Client: The target is a type III secretion protein from Trinickia symbiotica.

Target sequence: MEDGARVVLRQLVSLKARRERSIRAALHALSRRERALLAQFDEIRVELAGLRERWRERCDIVDVLDQEALRDLKVELGDYYLAERRFLERIDAVNRLLEEVRIERDRQNRLLQKAVIAQDKFMTLLE

Starting minibinder: GSESAFDALKKILPRLEKAVDASGNEEAKKALKKLKKVLKSDDTDENRAKAVVLLAKIMSYVGPHLSPELAEISFKVFRAL

Consultant: All the structures and binding outcomes here are predicted, not measured.

Client: What does p.Lys57Leu do in the binder's third helix?

Consultant: Predicted binding is greatly reduced. Lys57 rests against target Cys59 and hydrogen-bonds to the backbone of target Val62. Leucine's side chain cannot make that bond, which may be why the variant has no reliable placement on the target. The starting sequence remains the working design.

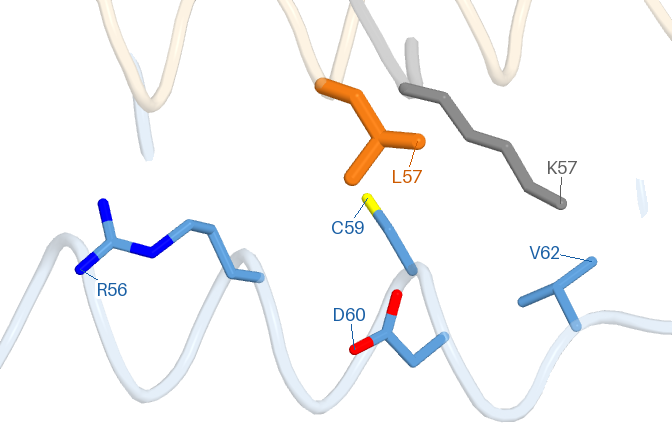
Binder substitution p.Lys57Leu, with the old side chain gray, the new one orange, and target Arg56, Cys59, Asp60 and Val62 blue. These views use one predicted model apiece and draw its polar contacts as dashes; the description keeps to bonds found in a majority of the models.

Client: And p.Lys57Glu with p.Pro64Leu, in the loop after that helix?

Consultant: The calculation strongly disfavors the pair, so neither is kept. Glutamate reverses the charge at position 57 and cannot donate the hydrogen bond to target Val62, while leucine replaces a proline lying against target Arg52. No dependable bound arrangement emerges, and either substitution could be responsible.

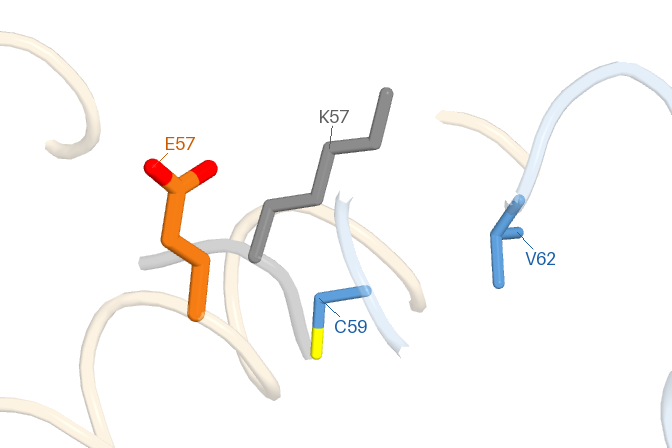
Binder substitution p.Lys57Glu, with target Cys59 and Val62.

Client: What about p.Leu81Phe, at the binder's C-terminus?

Consultant: It is predicted to be harmful, and leucine stays. Leu81 only grazes target Lys74, yet with the larger aromatic side chain the binder's position becomes uncertain. So faint a contact does not explain the loss.

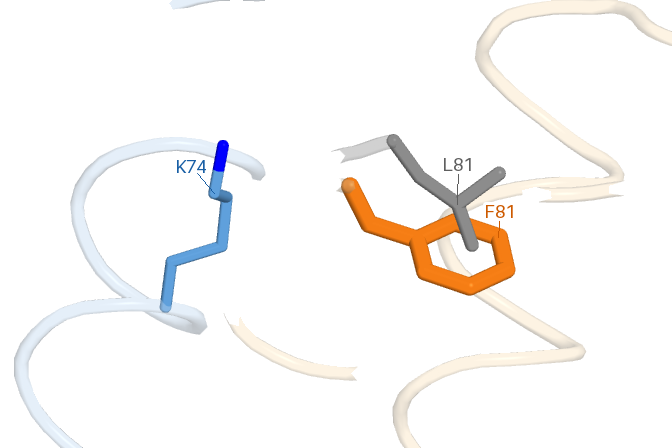
Binder substitution p.Leu81Phe, with target Lys74.

Client: How does p.Asn25Asp fare, in the loop before the second helix?

Consultant: Predicted binding is improved, and Asp25 enters the working design. Asparagine has no consistent partner on the target, whereas aspartate forms a salt bridge with target Arg56. The two side chains are nearly the same size, so the added negative charge probably accounts for the gain.

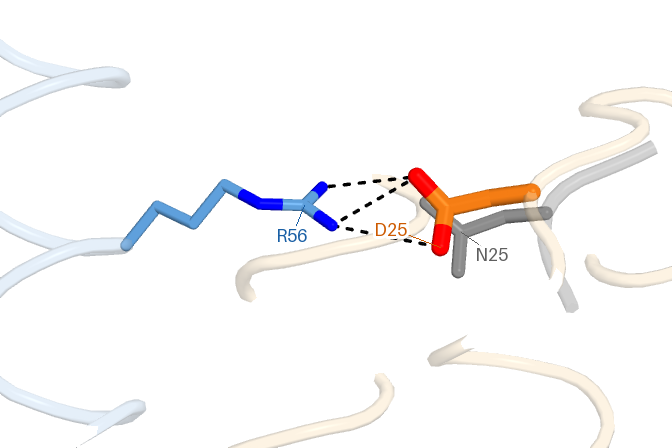
Binder substitution p.Asn25Asp, with target Arg56.

Client: What comes of p.Ser60Ala, in the third helix?

Consultant: It is predicted to be helpful and is carried forward. Both side chains sit against target Trp55 and Cys59, and elsewhere binder Phe75 loses contact with target Leu77, so the contacts alone show no gain. Plausibly, a methyl group suits this nonpolar spot better than a hydroxyl does, and alanine also tends to stabilize helices.

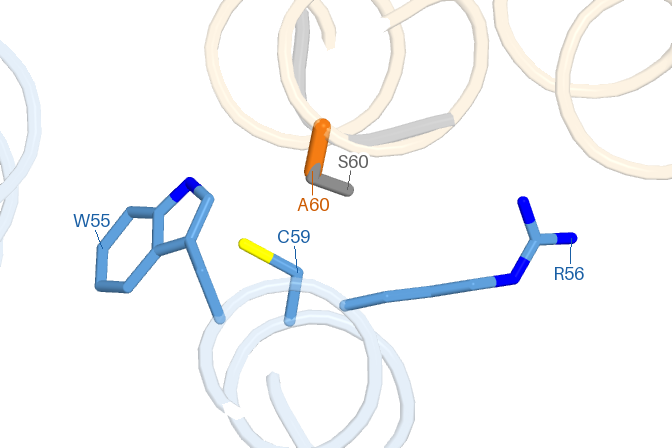
Binder substitution p.Ser60Ala, with target Trp55, Arg56 and Cys59.

Client: And p.Phe75Pro, in the fourth helix?

Consultant: Predicted binding is sharply reduced, so Phe75 stays. Its ring covers target Gly78 and Tyr81, while proline reaches only Tyr81. Binder Phe78 also comes away from target Lys74. New contacts, from binder Ala49 to target Leu70 and from the backbone of binder Leu81 to target Lys74, do not compensate. Proline probably distorts the helix as well as removing a broad packing surface.

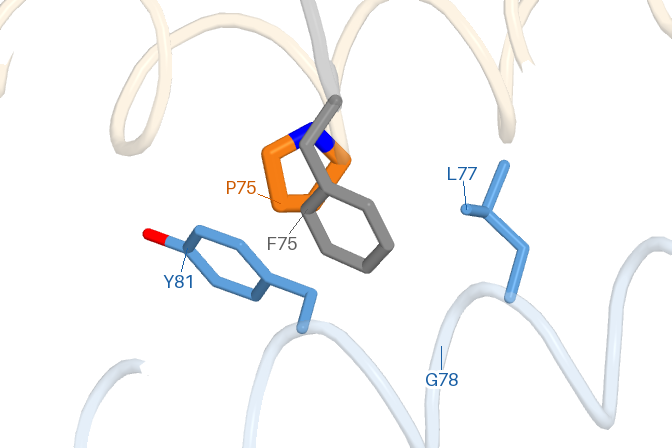
Binder substitution p.Phe75Pro, with target Leu77, Gly78 and Tyr81.

Client: What if p.Glu27Ala, in the second helix, accompanies p.Ala60Leu?

Consultant: That variant is disfavored by the calculation and set aside. Position 27 loses its faint touch on target Arg56. Leu60 meets target Arg52, Trp55 and Arg56 in place of Trp55 and Cys59, and the binder shifts. Its Met59 reaches target Tyr81, but its Asp25 loses the salt bridge and its Lys57 lets go of target Val62. Leucine may be wedging the surfaces apart, though its effect is not isolated.

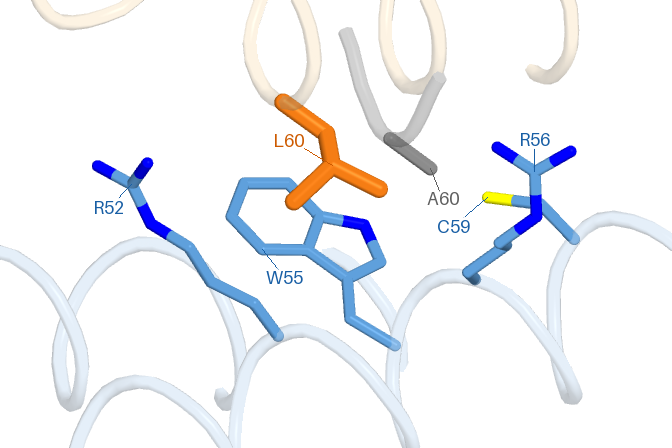
Binder substitution p.Ala60Leu, with target Arg52, Trp55, Arg56 and Cys59.

Client: How about p.Glu27Gln alone?

Consultant: Predicted binding is essentially unchanged, and the working design keeps Glu27. Where glutamate merely brushes target Arg56, glutamine hydrogen-bonds to target Arg56 and Asp60. Such bonds may earn little because they replace similar ones with water.

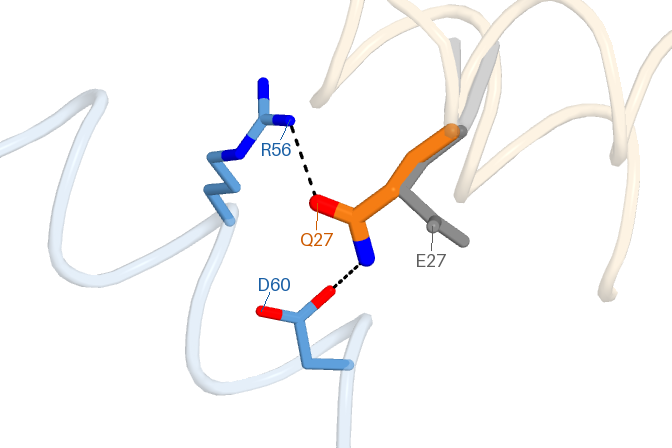
Binder substitution p.Glu27Gln, with target Arg56 and Asp60.

Client: What happens with p.Pro64Gly in the loop and p.Phe78Leu in the fourth helix?

Consultant: Together they improve predicted binding, and both join the working design. Gly64 keeps only a trace of proline's contact with target Arg52. Leu78 lies against target Lys74 and Leu77, as phenylalanine does, and binder Phe75 regains target Leu77. A more flexible loop or a smaller side chain might let the fourth helix settle better, but neither substitution can take the credit alone.

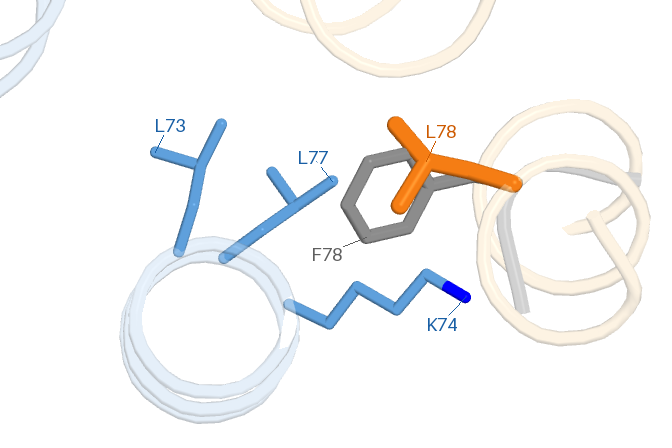
Binder substitution p.Phe78Leu, with target Leu73, Lys74 and Leu77.

Client: And p.Val52Ile with p.Tyr61Trp, both in the third helix?

Consultant: The pair is predicted to be very harmful and is dropped. Ile52 keeps valine's contacts with target Leu70 and Lys74. Trp61, like tyrosine, lies along target Arg56, bonds to it through the backbone and hydrogen-bonds to target Asp60, but it no longer nestles against Asp60. That small difference hardly explains so large a loss. Added bulk at either position may fit poorly.

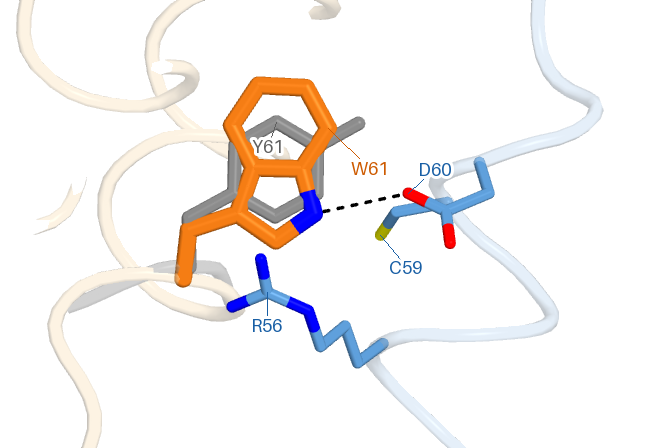
Binder substitution p.Tyr61Trp, with target Arg56, Cys59 and Asp60.

Client: What does p.Ala49Leu do, earlier in that helix?

Consultant: It reduces predicted binding, so alanine remains. Ala49 scarcely reaches target Leu70, while leucine presses against target Leu65 and Leu70. The backbone of binder Arg79 gains a hydrogen bond to target Lys74, but binder Val52 loses its contact with that lysine. The larger side chain may gain its contacts at the expense of neighboring packing.

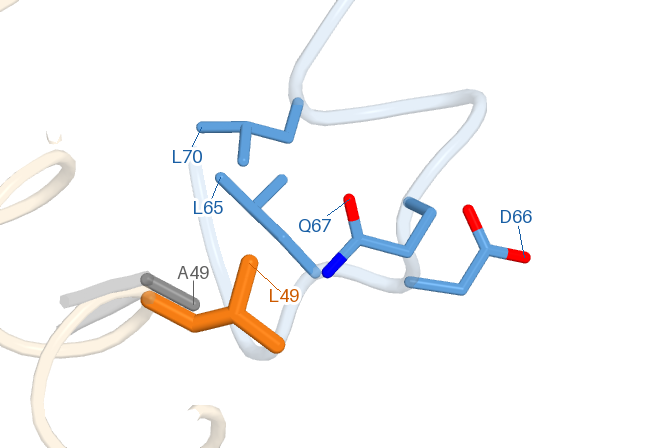
Binder substitution p.Ala49Leu, with target Leu65, Asp66, Gln67 and Leu70.

Client: How does p.Phe75Tyr compare?

Consultant: It is predicted to be harmless, but offers no clear benefit and is not adopted. Either ring spans target Leu77, Gly78 and Tyr81, suggesting that the aromatic surface does the work and the hydroxyl adds little.

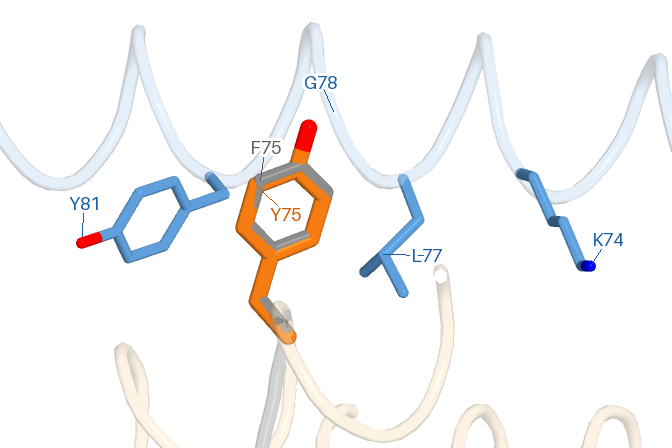
Binder substitution p.Phe75Tyr, with target Lys74, Leu77, Gly78 and Tyr81.

Client: What about p.Val52Leu plus p.Ala71Val, in the third and fourth helices?

Consultant: The calculation disfavors this variant, and the working design stands. Leu52 still meets target Leu70 and Lys74, and Val71 makes fuller contact with target Tyr81 than alanine does. Binder Ala49 also settles onto target Leu70, and the backbone of binder Arg79 bonds to target Lys74. These gains leave the loss unexplained. Both variants that enlarge Val52 fare worse, hinting at limited room, but each carries another substitution.

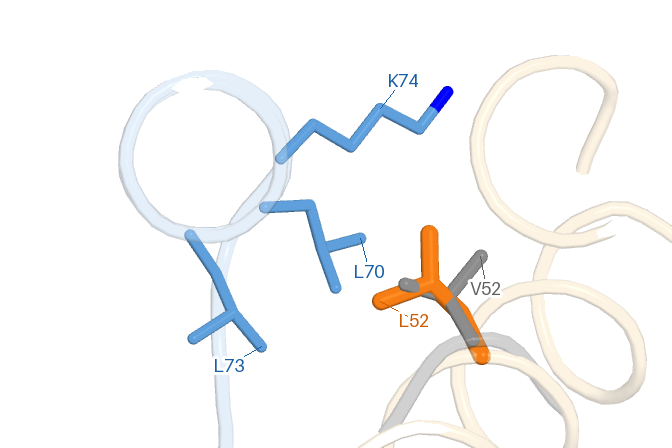
Binder substitution p.Val52Leu, with target Leu70, Leu73 and Lys74.

Client: And p.Ala56Val with p.Met59Arg, in the third helix?

Consultant: This pair is favored by the calculation, and both are carried forward. Ala56 only skims target Trp55, Cys59 and Leu73, whereas valine fits against Cys59 and Leu73. Arg59 trades methionine's packing against target Leu77 for glancing contact with Leu77 and Tyr81. Meanwhile, binder Ala60 loses target Trp55, and binder Glu27 comes near the similarly charged target Asp60. Valine filling a hydrophobic gap may outweigh those costs, although arginine's share is unknown.

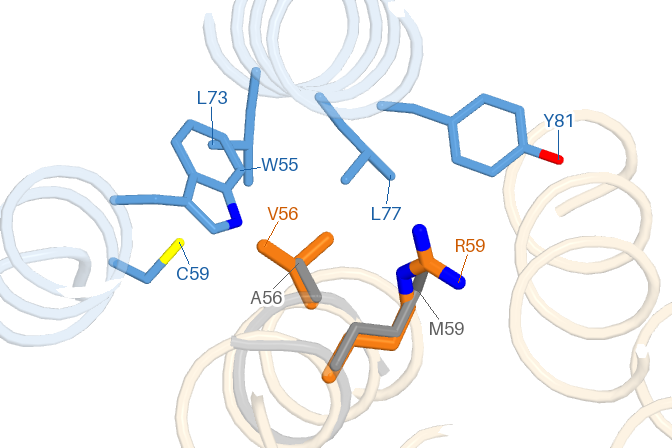
Binder substitutions p.Ala56Val and p.Met59Arg, with target Trp55, Cys59, Leu73, Leu77 and Tyr81.

Client: What does p.Phe75Tyr do in this working design?

Consultant: Predicted binding is again about the same, and Phe75 is retained. Tyrosine preserves the contacts with target Leu77, Gly78 and Tyr81, so the site appears to accept either ring in this setting too.

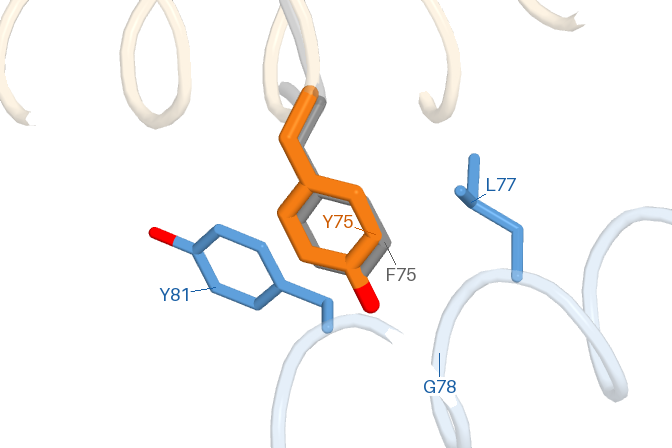
Binder substitution p.Phe75Tyr, with target Leu77, Gly78 and Tyr81.

Client: How do p.Lys57Pro and p.Leu81Gln fare together?

Consultant: They greatly reduce predicted binding and are discarded. The variant cannot be placed on the target with any certainty. Proline removes the lysine side chain that engages target Cys59 and Val62, and may kink the third helix. Glutamine replaces a leucine only lightly touching target Lys74. The earlier losses at position 57 point toward proline, but position 81 is also sensitive to substitution.

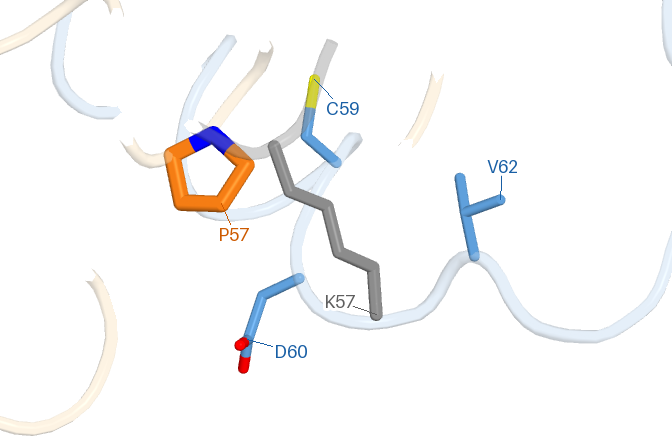
Binder substitution p.Lys57Pro, with the variant overlaid on the earlier design's pose beside target Cys59, Asp60 and Val62.

Client: What about p.Leu35Ala, in the second helix?

Consultant: The calculation is roughly indifferent, and Leu35 stays. Neither side chain has a lasting contact with the target, which probably explains the lack of effect.

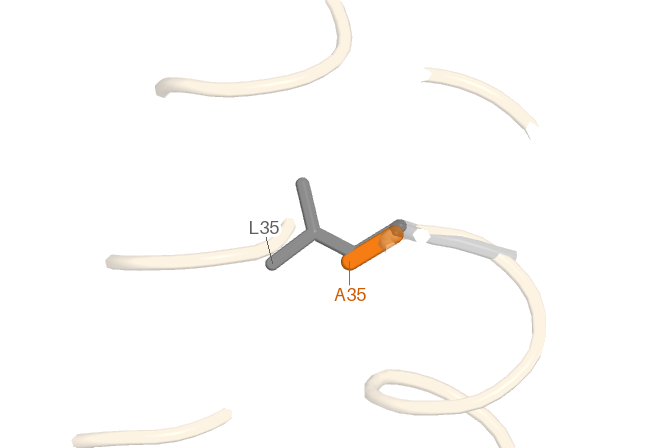
Binder substitution p.Leu35Ala, with no target residue near enough to show.

Client: Which design comes out best overall?

Consultant: The working design carrying p.Asn25Asp, p.Ala56Val, p.Met59Arg, p.Ser60Ala, p.Pro64Gly and p.Phe78Leu. Its predicted binding is greatly improved over the start, and its interface is modelled with confidence.

Its sequence: GSESAFDALKKILPRLEKAVDASGDEEAKKALKKLKKVLKSDDTDENRAKAVVLLVKIRAYVGGHLSPELAEISFKVLRAL

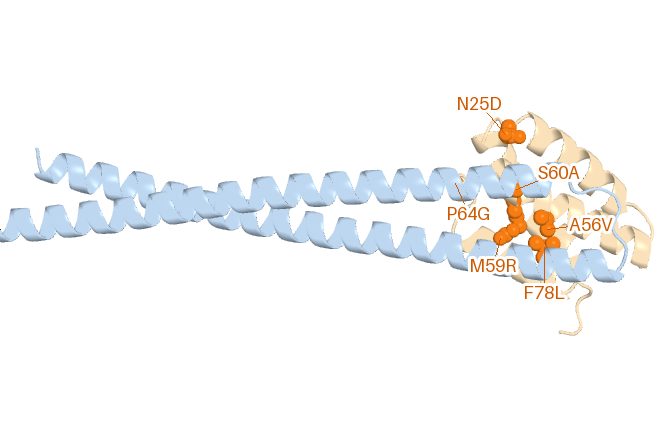
The whole final complex, with the target pale blue, the binder pale orange, and side chains that differ from the start as orange spheres.

Client: What does this target want from a binder?

Consultant: The predictions favor a closely fitted, largely hydrophobic face on the binder's third and fourth helices. Compact valines at positions 52, 53 and 56 cover target Cys59, Val62, Leu65, Leu70, Leu73 and Lys74, with a small alanine at 60 beside target Cys59. Position 75 takes phenylalanine or tyrosine over target Leu77, Gly78 and Tyr81. Binder Leu78 adjoins target Leu77 and bonds through its backbone to target Lys74. Binder Val56 and Leu78 have support only in combination, with Arg59 and Gly64 respectively.

The favored polar anchors are binder Lys57 bonding to the backbone of target Val62, binder Tyr61 engaging target Arg56 and Asp60, and a negative charge at binder position 25 facing target Arg56.

The predictions argue against replacing binder Lys57, putting proline in the contact helices, or enlarging binder positions 49 and 81. Extra bulk at 52, 60, 61 and 71 is also suspect, though that evidence comes from paired substitutions. Additional contacts do not reliably improve predicted binding, and seem most useful when they leave these anchors in place.